# Refining a minibinder against the sorbitol operon transcription regulator

The starting design is a helical minibinder of 84 residues, set against the sorbitol operon transcription regulator from Lactobacillaceae. All structures and binding effects here are computed, and none are measured.

Target: MDRQSFEILNFFINNDALTLRELQSHFSVSRVTITKNIRAINDYLVGIAKINVNQAKFYLVINNYSAMAKLQTNFLKKDLDFNDPSKRQATILKELLQQITDYVILDDLAESLAVSRGTINKDLKALKQQLDYYQVRIETKTNRGIHLAVEHDYMYAVITRTLVGKYYELEATWDKATDVKLLNLVKKT

Starting design: SELMREFMRREFERRREEVLELKRSMPLEEFLGLRIEQSPELLERFREEFLREYGDQYPDFDEREFQRIYNSVQGEFYDEVLRQ

Below, positions up to 84 are the binder's, and all higher numbers are the target's. The binder's second helix rests L32 on Y154 and I36 on A157, V158 and R161. Its third helix runs from D132 and Y133, met by R68, to H152 through Y154, met by D79. Each design alters the parent sequence, meaning the best one so far.

## The surface around target Y154 and R161

The first design changes L to N at position 32 and Q to F at position 74. Its predicted binding falls far behind the parent's. Both original residues lie against Y154, and the variant has no reliable placement. Polar asparagine may cover that ring poorly.

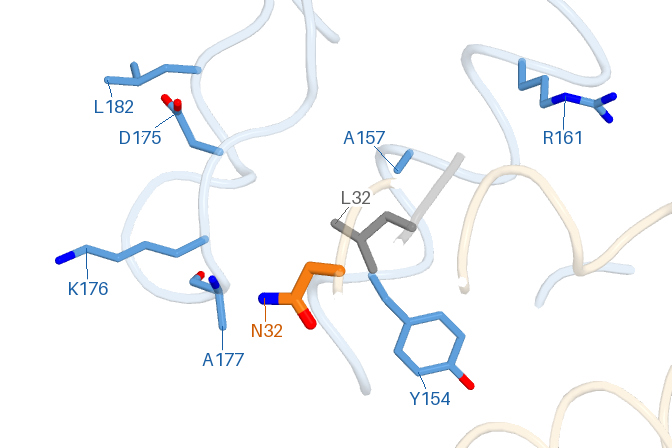
L to N at position 32, with the old side chain gray, the new one orange and target residues, including Y154 and A157, blue. The close-ups each come from a single predicted structure, whose polar contacts are dashed; a bond that most other predictions lack is treated as absent in the text.

With G to T at position 33 and D to G at position 79, the parent is expected to remain much the better binder. G33 only grazes R161, but D79 hydrogen bonds to the backbone of D153 and Y154. Glycine lacks that carboxylate, which may explain why no dependable pose emerges.

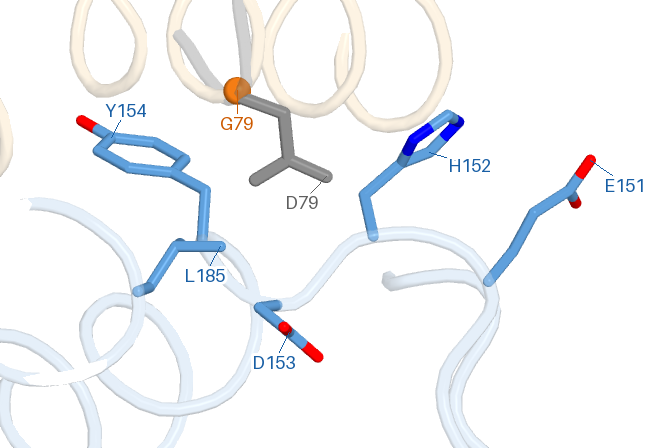
D to G at position 79, overlaid on the parent's pose near target H152, D153 and Y154.

For E to D at position 29 and L to Y at position 32, the binding prediction is a loss. D29 gains a salt bridge to R161, and Y32 reaches V186 as well as Y154. However, the third helix loses packing on Y133, Y134 and Q135, so local gains may carry a distant cost.

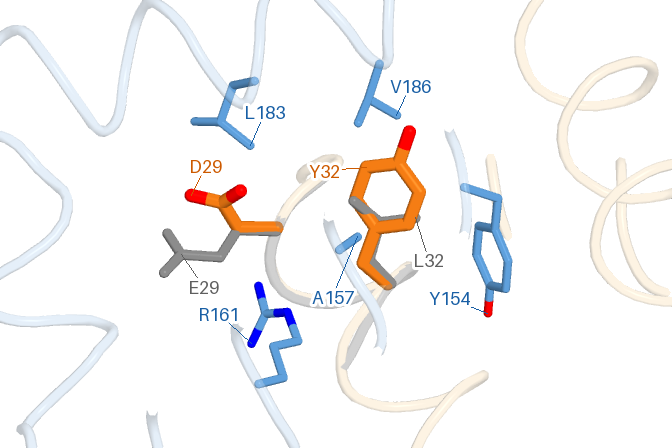
E to D at position 29 and L to Y at position 32 in the new pose, near target Y154, R161 and V186.

After G to F at position 75 and D to E at position 79, the binder is predicted to bind far more loosely, with no trustworthy pose. G75 lies close to H152, Y154 and M155, perhaps leaving little room for a side chain. Glutamate keeps the charge of D79 but may overreach its backbone partners.

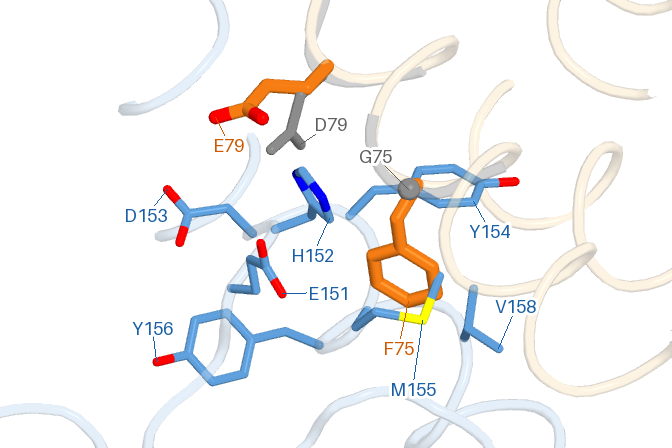
G to F at position 75 and D to E at position 79, overlaid on the parent's pose near target H152 through M155.

Once I to H at position 36 and R to F at position 64 are made, the binder is modelled to hold the target more loosely. H36 gives up isoleucine's packing on A157, V158 and R161, a patch that may prefer an aliphatic group. F64 still touches Y133 but loses arginine's hydrogen bond.

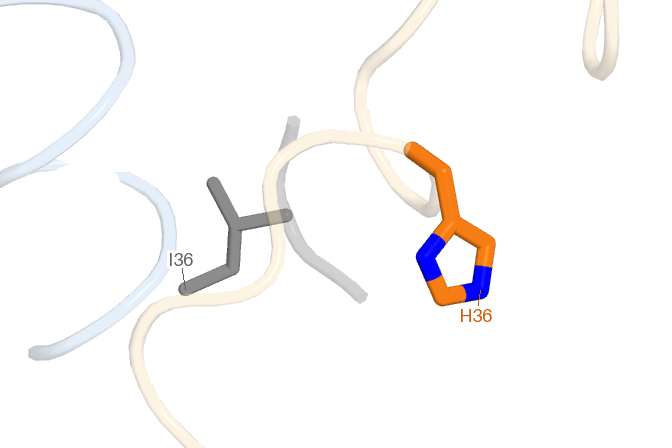
I to H at position 36 in the new pose, with no target residue near enough to draw.

With I to M at position 36 and G to A at position 75, predicted binding trails the parent's by a wide margin. The placement is uncertain, so any reason is tentative: flexible methionine may fit isoleucine's patch poorly, or even a methyl group at 75 may crowd the target.

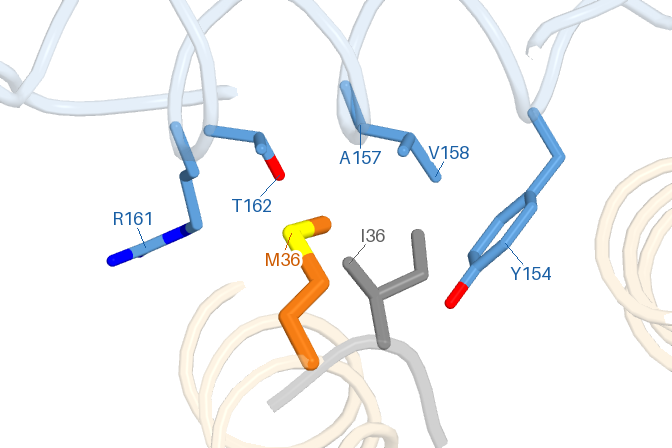
I to M at position 36, near target A157, V158 and R161.

If L to Y at position 28 and G to E at position 33 go ahead, the design is expected to roughly match the parent. Y28 rests on L183 as leucine does, while E33 adds packing and a salt bridge with R161. These contacts bring no evident benefit, and the starting design remains the parent sequence.

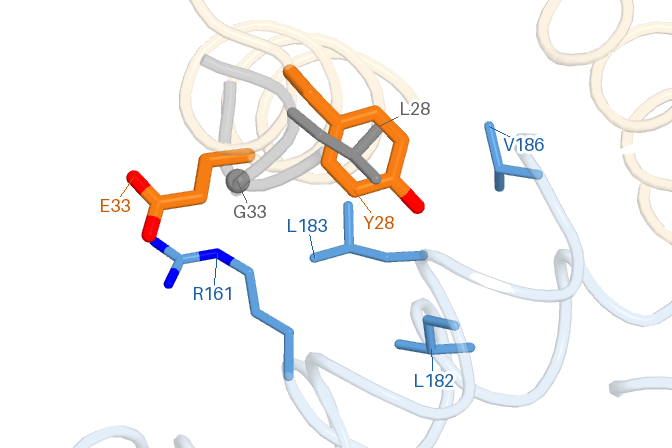
L to Y at position 28 and G to E at position 33, near target R161 and L183.

## Both helices, from target Y133 to M155

The computed call for I to L at position 36 and N to T at position 71 is a large loss. L36 keeps V158 and R161 but loses A157. T71 touches M155 in place of asparagine's contacts with Y134 and the Y133 backbone, and R68 lets go of D132 and Y133. Modest substitutions can apparently disturb their neighbours.

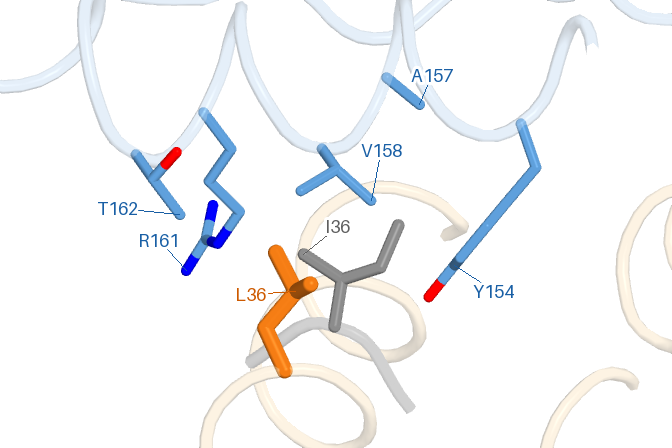
I to L at position 36, near target A157, V158 and R161.

After Y to R at position 78 and L to T at position 82, much looser binding is predicted, without a convincing pose. In the parent, Y78 leans on Y154, and L82 skims Y154 and V186. More polar replacements may strip away hydrophobic cover.

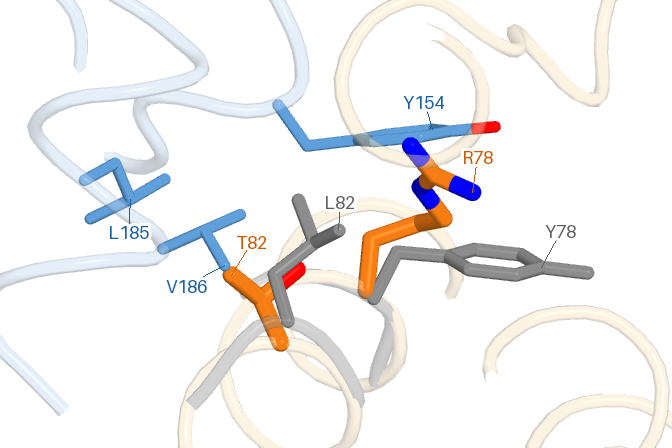
Y to R at position 78 and L to T at position 82, overlaid on the parent's pose near target Y154, L185 and V186.

Once it carries Q to I at position 74 and D to R at position 79, the binder is modelled to bind far more weakly. No reliable pose shows what becomes of the Q74 contact with Y154. Long, positive arginine probably cannot reproduce the hydrogen bonds of D79.

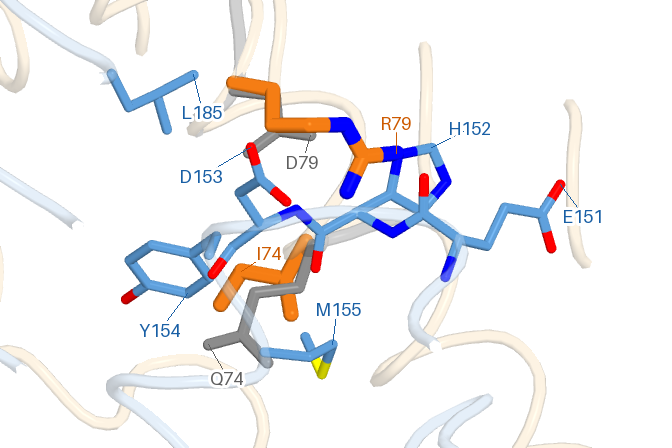
Q to I at position 74 and D to R at position 79, overlaid on the parent's pose near target H152, D153 and Y154.

With G to A at position 33 and N to H at position 71, predicted binding surpasses the parent's. H71 trades a hydrogen bond to the Y133 backbone for wider packing across Y133, Y134 and M155, and S72 gains a hydrogen bond to E151. A33 only brushes R161, like glycine, but may steady the helix. Either substitution could be responsible, and both enter the parent sequence.

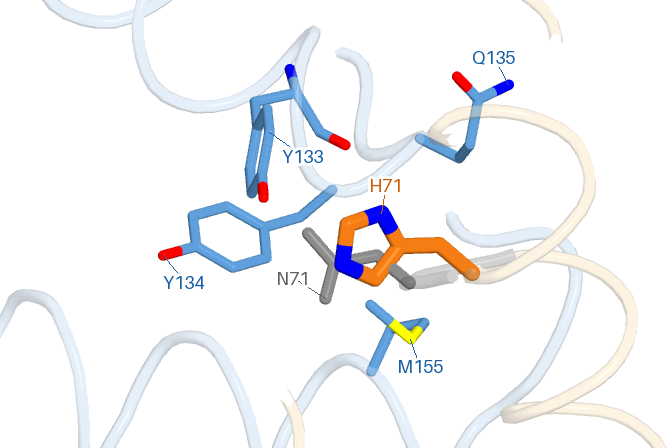
N to H at position 71, near target Y133, Y134 and M155.

If E to R at position 6 and L to F at position 32 go ahead, the new parent is expected to stay far the better binder. E6 has no lasting target contact, whereas L32 lies on Y154. A rigid ring may fit badly there, though no dependable pose confirms this.

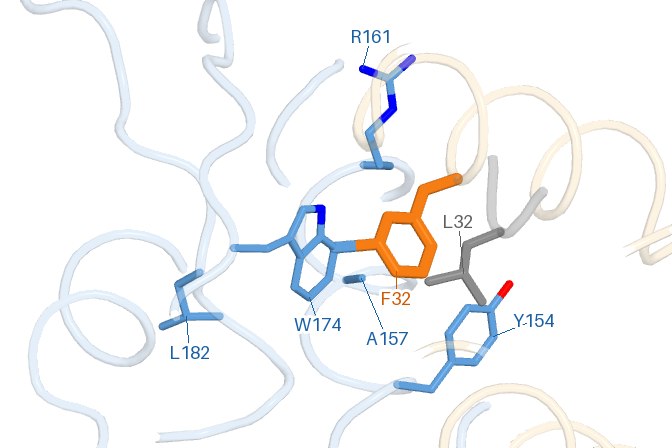
L to F at position 32, near target Y154, A157 and R161.

For R to T at position 35 and Q to E at position 84, the prediction is essentially no change. T35 hydrogen bonds to Y154, which arginine only grazes, and position 84 makes no stable contact either way. The parent sequence is kept.

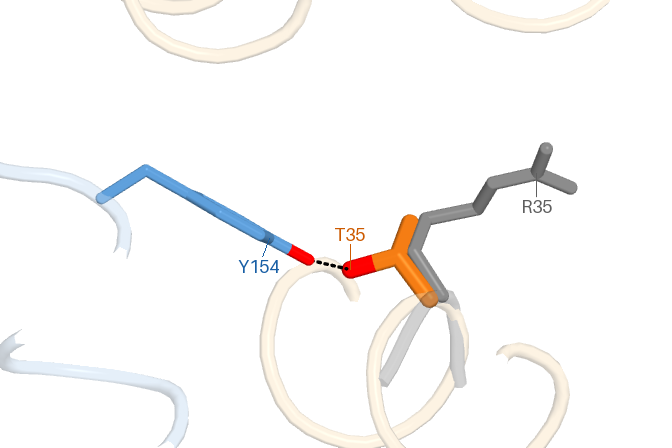
R to T at position 35, beside target Y154.

After I to H at position 36 and S to A at position 72, the binder is predicted to bind far more loosely and cannot be placed with confidence. Histidine again replaces a well-packed isoleucine, while alanine lacks the hydroxyl that S72 offers E151. Both losses may matter.

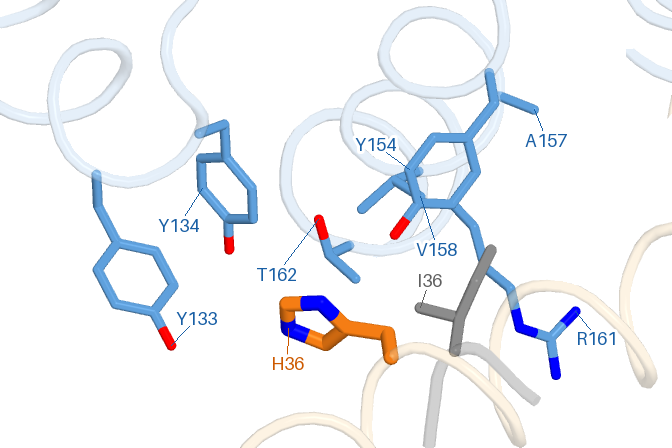
I to H at position 36, near target A157, V158 and R161.

Once E to Q at position 29 and Y to I at position 78 are in place, modelled binding weakens. Q29 removes a like-charge pairing with D179 but makes only glancing contacts. I78 still meets Y154, yet H71 loses M155 and D79 loses a hydrogen bond to H152, suggesting a less well seated third helix.

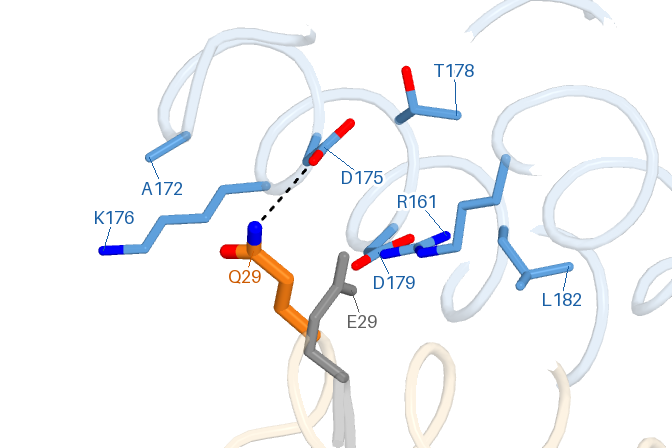
E to Q at position 29, near target R161, K176 and D179.

## The target's D132 edge and the second helix

With R to T at position 35 and R to H at position 64, predicted binding exceeds the parent's. T35 again hydrogen bonds to Y154. R64 has no steady contact in this parent, whereas H64 hydrogen bonds to D132 and rests on Y133. R68 also engages both more fully, although H71 loses some packing. The earlier neutral design containing T35 hints that H64 matters, but neither is tested alone. Both are carried forward.

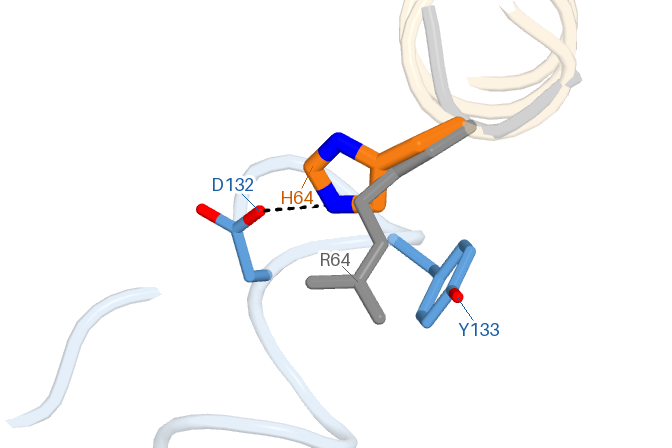
R to H at position 64 in the new pose, beside target D132 and Y133.

If I to F at position 36 and R to Q at position 68 go ahead, the parent is expected to bind far better. The pose shifts, with F36 reaching Y133 and Y134 while leaving A157 and R161. Neutral Q68 merely brushes Q135, losing arginine's salt bridge and hydrogen bonds, and H64 disengages too.

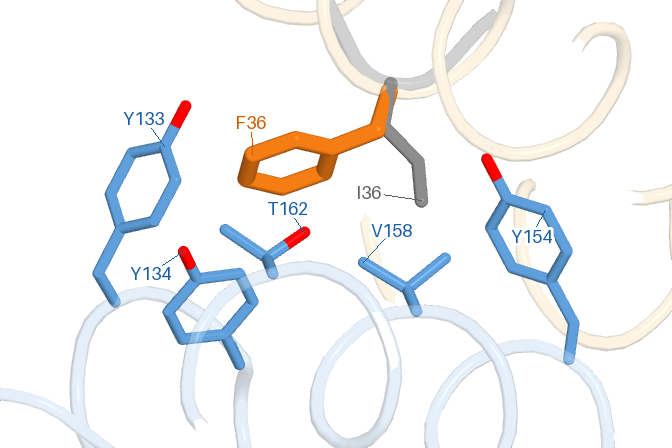
I to F at position 36 in the new pose, near target Y133, Y134 and V158.

The computed call for L to D at position 32 and A to Q at position 33 is a loss. Q33 gains packing on R161, but D32 hardly reaches Y154. A short, charged side chain is probably a poor stand-in for leucine against that ring.

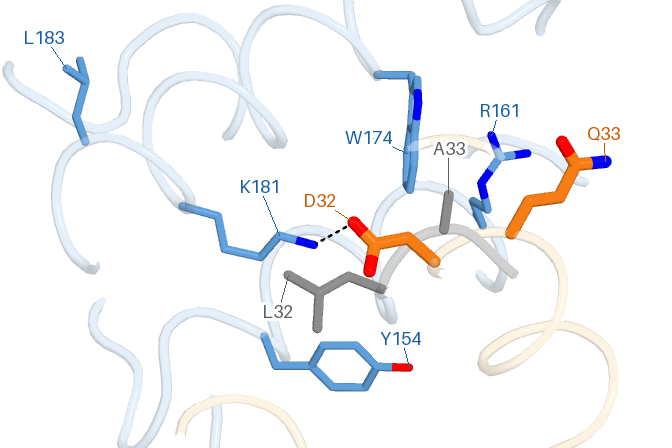
L to D at position 32 and A to Q at position 33, near target Y154 and R161.

## The whole interface

The best design carries A33, T35, H64 and H71, and is predicted to bind far better than the start, with a confidently modelled interface.

Final design: SELMREFMRREFERRREEVLELKRSMPLEEFLALTIEQSPELLERFREEFLREYGDQYPDFDEHEFQRIYHSVQGEFYDEVLRQ

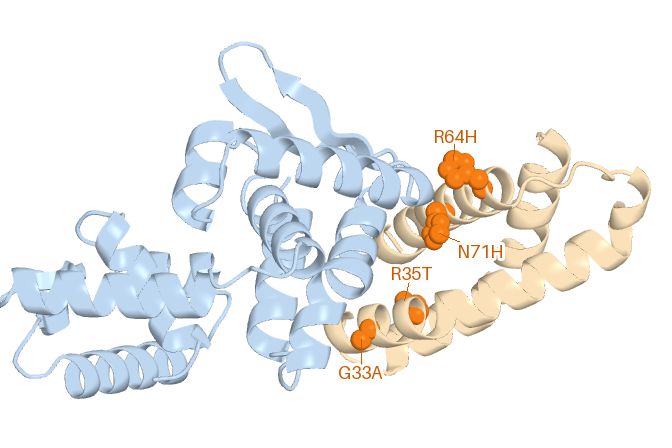
The final complex, with the target pale blue, the binder pale orange and side chains that differ from the start as orange spheres.

Because substitutions come in pairs, preferences at single positions are inferences. On the second helix, the predictions favor aliphatic side chains of a particular shape: leucine at 32 against Y154, and isoleucine at 36 against A157, V158 and R161. Alanine at 33 and a hydrogen-bonding threonine at 35 fit alongside them.

On the third helix, they favor histidines at 64 and 71, which combine ring packing with hydrogen bonding along D132 to Y134, and arginine at 68 to span D132 and Q135. They also favor keeping the hydroxyl of S72 for E151, Q74 and Y78 against Y154, glycine at 75, and a short carboxylate at 79 for the target backbone.

The predictions argue against polar or aromatic replacements at 32 and 36, added bulk at 75, and even conservative swaps at 36 or 79. Extra salt bridges to R161 bring no predicted gain in the designs that form them.